# Varying a nanobody against HlyU

A histidine, able both to stack against rings and to form hydrogen bonds, sits on a strand of the transcriptional activator HlyU from Alphaproteobacteria. That strand and the loops near it form the site considered here, and the binder is a nanobody of 121 residues. All structures and changes in binding described below are computed predictions rather than measurements.

Target sequence: MSLFSKLFGGGGGGKSAAPQPVEYNGFHIIPEPMGADGGFRLAARIEREVNGETRSHHLIRADVIRDKAEAEKAAIEKAKQMIDQQGERIFD

Starting nanobody: QWQLVESGGGLVQAGGSLRLSCTASGRLSSGDFMGWYRQTAGNEREWVAFIFGDGSTNYADSVKGRFTISRDNAKNTVYLQMNSLKPEDTAVYYCARLAMIRSSVYYRMYWGQGTPVTVSS

Residues are numbered sequentially along each chain, not by an antibody scheme. Each step is compared with the template, meaning the best design so far.

## M109H

True or false: relative to the starting design, would M109H in CDR3 favour binding? True; predicted binding improves greatly, and this variant becomes the template.

The starting nanobody cannot be placed reliably on the target, so M109 has no contacts to compare. In the variant, binder H109 rests against target H58. A compact ring may suit that histidine better than a flexible methionine does.

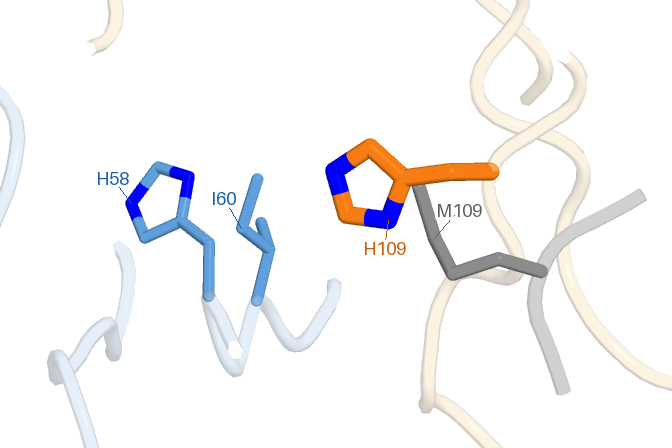
M109H near target H58 and I60, with the old side chain in gray, the new one in orange and target residues in blue. These views use one predicted model apiece and draw its polar contacts as dashes; only those that persist from model to model count as bonds in the text.

## F52G

Would you expect F52G in CDR2 to destabilise the complex? Yes, the complex is predicted to be less stable, and the template keeps F52.

Binder F52 lies against target R41, whereas glycine makes no lasting contact. Binder F33 takes up a contact with that arginine and binder N58 meets target G35, apparently without making up the loss. An aromatic face is a good partner for arginine's flat guanidinium group, and glycine may also loosen the loop.

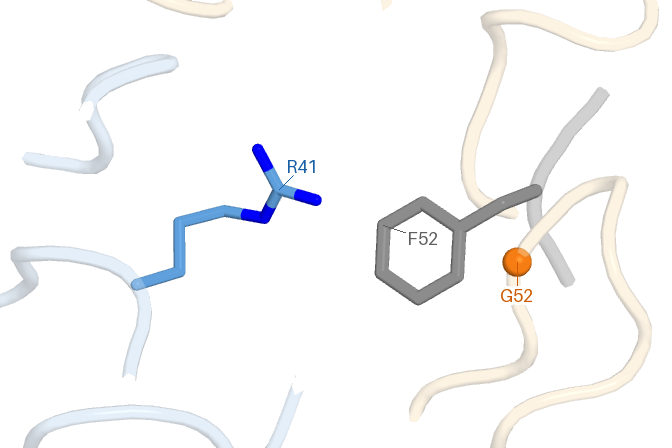
F52G beside target R41.

## Y106E

How would you characterise the effect of Y106E, in CDR3, on binding? It is neutral: predicted binding is about the same, and the template stays as it is.

Binder Y106 touches target L59, R61 and M82 and hydrogen-bonds to R61. Glutamate stays against R61 and forms a salt bridge with it, but gives up L59 and M82. The charge pairing plausibly offsets the lost nonpolar contact.

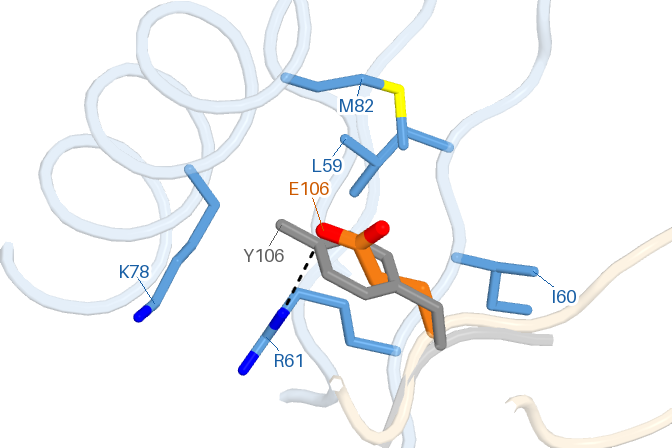
Y106E among target L59, R61 and M82.

## M100L

Is it true that M100L in CDR3 would favour binding relative to the template? It is; modelled binding improves, and L100 joins H109 in the template.

Binder M100 only grazes target A62, while leucine settles against it. The branched, less flexible side chain may fit this small nonpolar surface at a lower cost in lost motion.

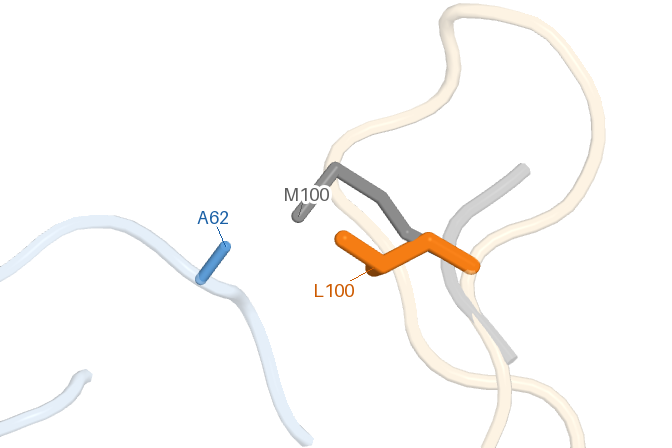
M100L beside target A62.

## Y107R

Would you expect Y107R in CDR3 to destabilise the complex? Yes, the predicted destabilisation is large, and the change is dropped.

Binder Y107 makes a main-chain hydrogen bond with the backbone of target I60 and lies across I60, R61 and A62. Arginine holds no steady contact, and the nanobody shifts. Binder L98 leaves target I60, and the backbone bond to target A62 passes from binder V105 to S104. A flexible, positive side chain probably suits neither the nonpolar surface nor neighbouring target R61.

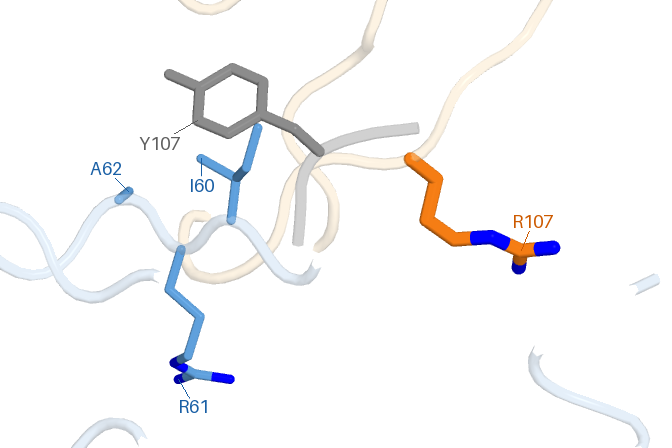
Y107R with target I60, R61 and A62.

## Y107D

What effect would the opposite charge, Y107D, have on binding? A very unfavourable one: predicted binding suffers greatly, so Y107 stays.

Aspartate loses the tyrosine's hold on target I60, R61 and A62 and meets target M82 in a shifted pose. Binder L100 and V105 both let go of target A62, although binder F52 now reaches it. Since both charges fare badly, the likelier problem is the loss of tyrosine's broad, uncharged surface.

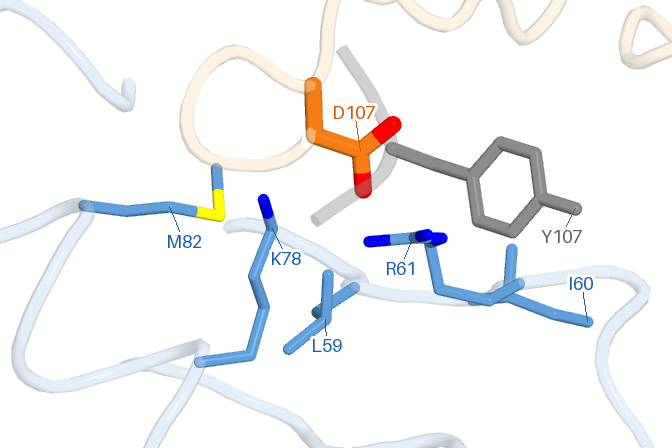
Y107D near target I60, R61 and M82, with the old binder laid onto the new pose.

## Y107H

True or false: would Y107H favour binding over the template? False; it is predicted to disfavour binding and is not kept.

Binder H107 hydrogen-bonds to the backbone of target I60 but no longer covers I60, R61 and A62. The pose moves, parting binder E44 from target R55 and S56. The penalty is smaller than with arginine or aspartate, perhaps because a smaller, more polar ring is a partial substitute for tyrosine.

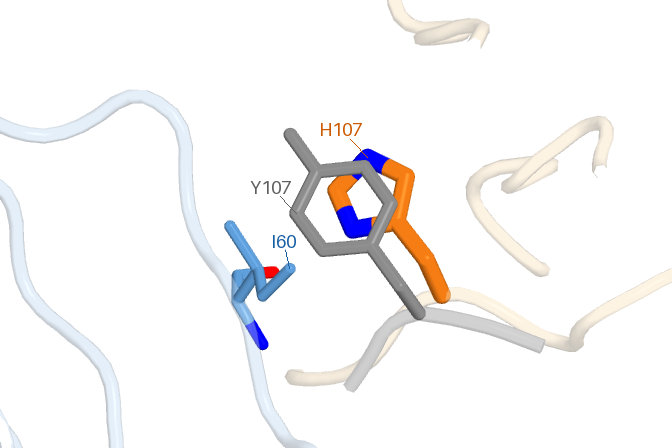
Y107H beside target I60, with the old binder laid onto the new pose.

## Y106F/Y107F

Would you expect Y106F/Y107F, which removes both hydroxyl groups, to destabilise the complex? Yes, the modelled complex is far less stable, and the template is unchanged.

Binder F106 loses the hydrogen bond to target R61 and lies against target Q81, M82 and Q85. Binder F107 merely brushes target H57, I60 and M82, and the shifted pose lacks the backbone bonds to I60 and A62. Aromatic rings alone seem insufficient to hold the loop in place, though this pair of changes cannot show which hydroxyl matters.

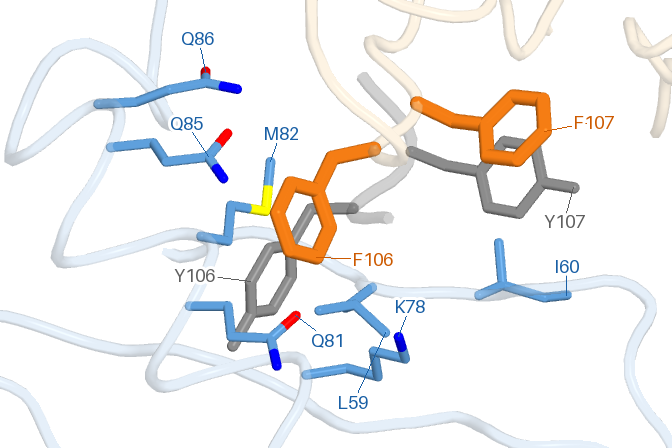
Y106F/Y107F near target I60, Q81, M82 and Q85, with the old binder laid onto the new pose.

## V105G/Y106N

How would you characterise the effect of V105G/Y106N in CDR3? It is favourable: predicted binding improves, and both changes enter the template.

Binder G105 keeps valine's backbone bond with target A62. Binder N106 still touches target L59 and hydrogen-bonds to R61, though it no longer reaches M82. Binder S104 gains a backbone hydrogen bond to target R61 and binder N58 meets target M34, while binder L100 loses target A62. Smaller residues may let the loop settle more closely, but neither change can be credited alone.

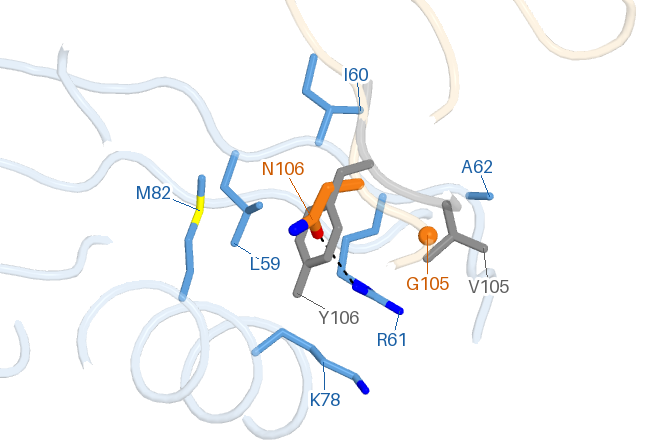
V105G/Y106N with target L59, R61, A62 and M82.

## Y107L

Is it true that Y107L would favour binding relative to this template? No; it strongly disfavours predicted binding and is discarded.

Leucine preserves the backbone bond with target I60 and the contacts with I60 and R61, but does not reach A62. Binder G105 loses its backbone bond to that alanine, and binder F33 moves from target I60 to A62. Nonpolar character alone appears inadequate; tyrosine's length and flat shape may support the neighbouring backbone pairing.

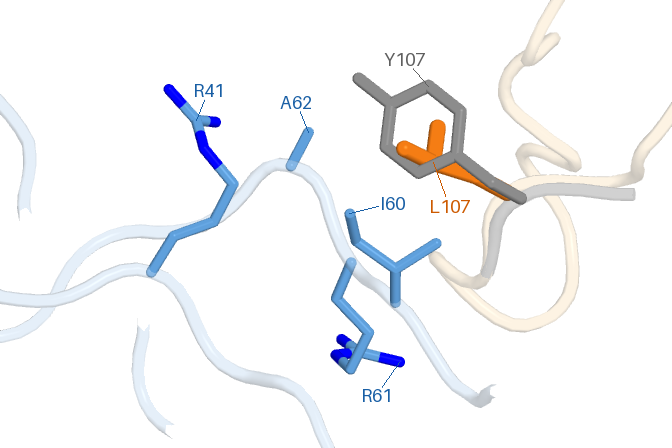
Y107L with target R41, I60, R61 and A62.

## N58L

Would you expect N58L in the binder's CDR2 to destabilise the complex? No, predicted stability stays about the same, and the template retains N58.

Asparagine touches target M34 and hydrogen-bonds to the backbone of target G35. Leucine keeps only the M34 contact, and binder W47 loses its own contact with that methionine. A more nonpolar partner for M34 may roughly balance these losses.

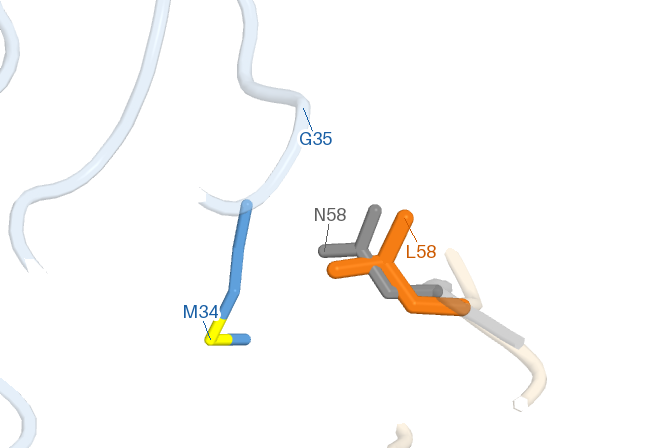
N58L beside target M34 and G35.

## L98W

What effect would L98W in CDR3 have on binding? It is strongly unfavourable in the prediction, so L98 remains.

Binder L98 sits against target I60, and tryptophan reaches target H58 as well. However, the backbone bonds from binder G105 to target A62 and from binder Y107 to target I60 both disappear, as does the contact of Y107 with A62. The bulky indole probably props CDR3 away from the target's backbone.

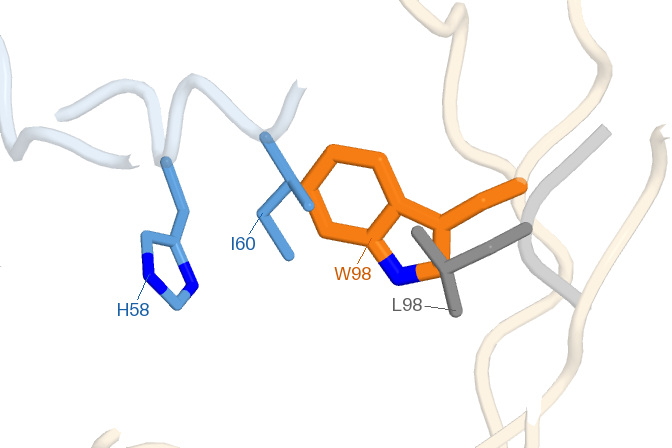
L98W beside target H58 and I60.

## G105S/N106R

True or false: would G105S/N106R favour binding over the template? False; the pair is predicted to weaken binding and is not carried forward.

Binder S105 makes a backbone hydrogen bond to target R61 in place of glycine's bond with A62. Binder R106 only skims target R61 and Q86, losing asparagine's hydrogen bond and its contact with L59. Binder Y107 comes away from target I60, while binder F33 and F52 pick up target A62. Repulsion between the arginines or the loss of glycine's flexibility could be responsible.

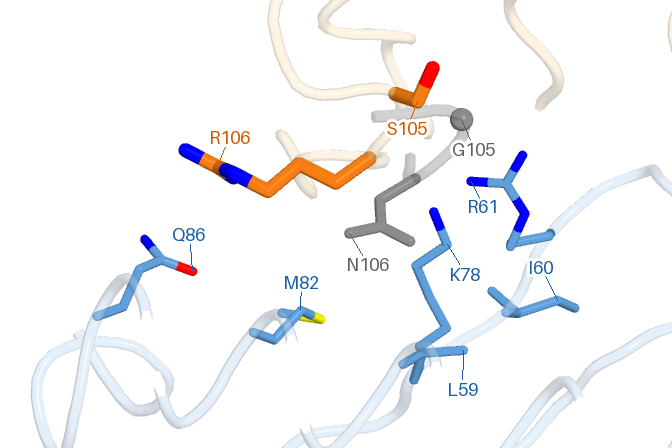
G105S/N106R with target L59, I60, R61 and Q86.

## F50Y

Would you expect F50Y in CDR2 to destabilise the complex? Yes, computed stability falls sharply, and the template keeps F50.

Binder F50 nestles among target M34, H58 and I60. Tyrosine keeps M34 and H58 and adds a hydrogen bond to the histidine, but loses I60. Binder W47 also leaves target M34, while binder L100 regains target A62. Accommodating the hydroxyl may pull the ring out of a snug nonpolar fit, although the contacts do not fully explain so large a penalty.

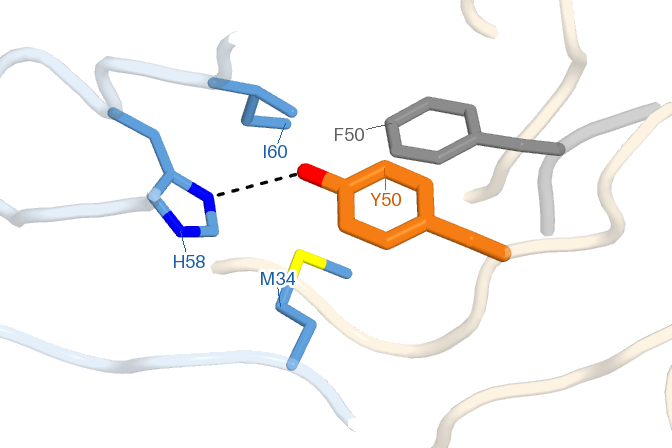
F50Y among target M34, H58 and I60.

## N106E/H109T

How would you characterise the effect of N106E/H109T in CDR3? It is unfavourable: predicted binding suffers, and neither change is kept.

Binder E106 forms a salt bridge with target R61 but lacks asparagine's contact with L59. Binder T109 loses the histidine's contact with target H58, and binder W47 gains a hydrogen bond to target E32. Glutamate at 106 is neutral on an earlier template, which casts suspicion on H109T, but this step does not separate the two.

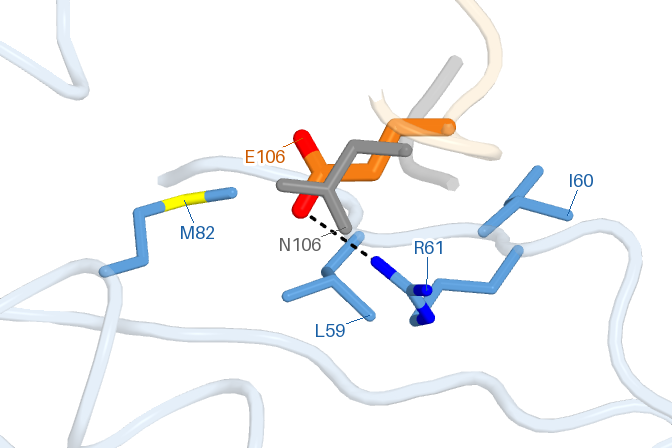
N106E with target L59, I60, R61 and M82.

## Y107Q

Is it true that Y107Q would favour binding relative to the template? No; modelled binding is far weaker, and Y107 stays.

Glutamine hydrogen-bonds to the backbone of target I60 without covering I60, R61 and A62 as tyrosine does. The nanobody shifts, and binder S104, G105 and N106 lose their hydrogen bonds to target R61 and A62. New contacts from binder F33, F52 and S56 do not appear to compensate. This suggests that tyrosine positions the whole neighbouring stretch of CDR3.

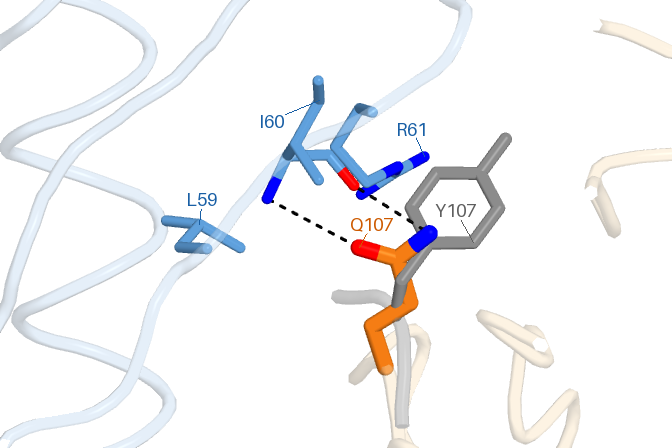
Y107Q near target L59, I60 and R61, with the old binder laid onto the new pose.

## F50G

Would you expect F50G to destabilise the complex? Yes, the complex is predicted to lose stability, and the template stands.

Glycine gives up the ring's contacts with target M34, H58 and I60, while binder L100 regains target A62. The penalty is smaller than for F50Y, so an empty space here may be easier to tolerate than a poorly placed hydroxyl.

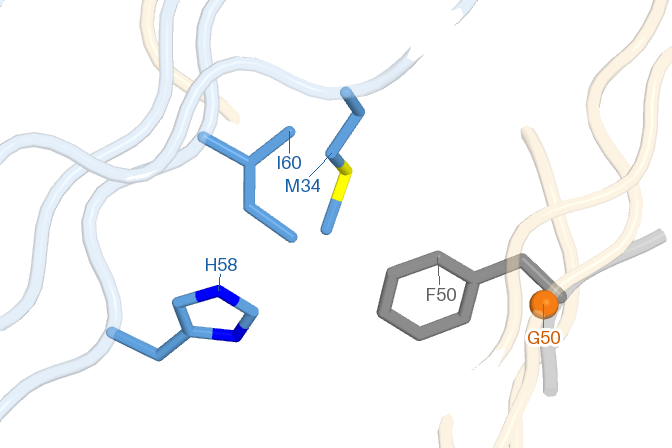
F50G among target M34, H58 and I60.

## M100L/V105G/Y106N/M109H

The best design overall carries these four changes, all in CDR3. It is predicted to bind far better than the start, and its interface is modelled with confidence.

Final nanobody: QWQLVESGGGLVQAGGSLRLSCTASGRLSSGDFMGWYRQTAGNEREWVAFIFGDGSTNYADSVKGRFTISRDNAKNTVYLQMNSLKPEDTAVYYCARLALIRSSGNYRHYWGQGTPVTVSS

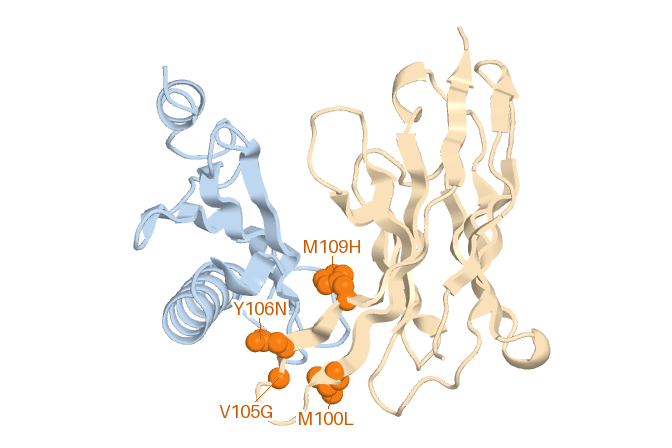
The final complex, with the target in pale blue, the binder in pale orange and the side chains that differ from the start as orange spheres.

## What HlyU wants from a binder

The predictions favour a CDR3 that pairs backbone to backbone with the target, binder Y107 with target I60 and binder G105 with target A62. Tyrosine outperforms every replacement tried at 107. Beside it, the compact G105/N106 combination is preferred, with binder N106 and S104 hydrogen-bonding to target R61. Leucine is favoured over methionine at binder position 100, although its contact does not persist in the final design.

They also favour rings around target H58, supplied by binder H109, F50 and the framework residues Y37 and W47. Target I60 takes nonpolar contact from binder F33, F50 and L98, and target R41 is suited by the aromatic binder F52. Binder E44 lies against target T54 and S56, and binder position 58 accepts either asparagine or leucine beside target M34.

The predictions argue against replacing binder Y107, enlarging L98 to tryptophan, adding a hydroxyl to F50, or reducing F50 or F52 to glycine, and against the pairs G105S/N106R and N106E/H109T. In these models, a new hydrogen bond or contact does not make up for disturbing the fit around target I60.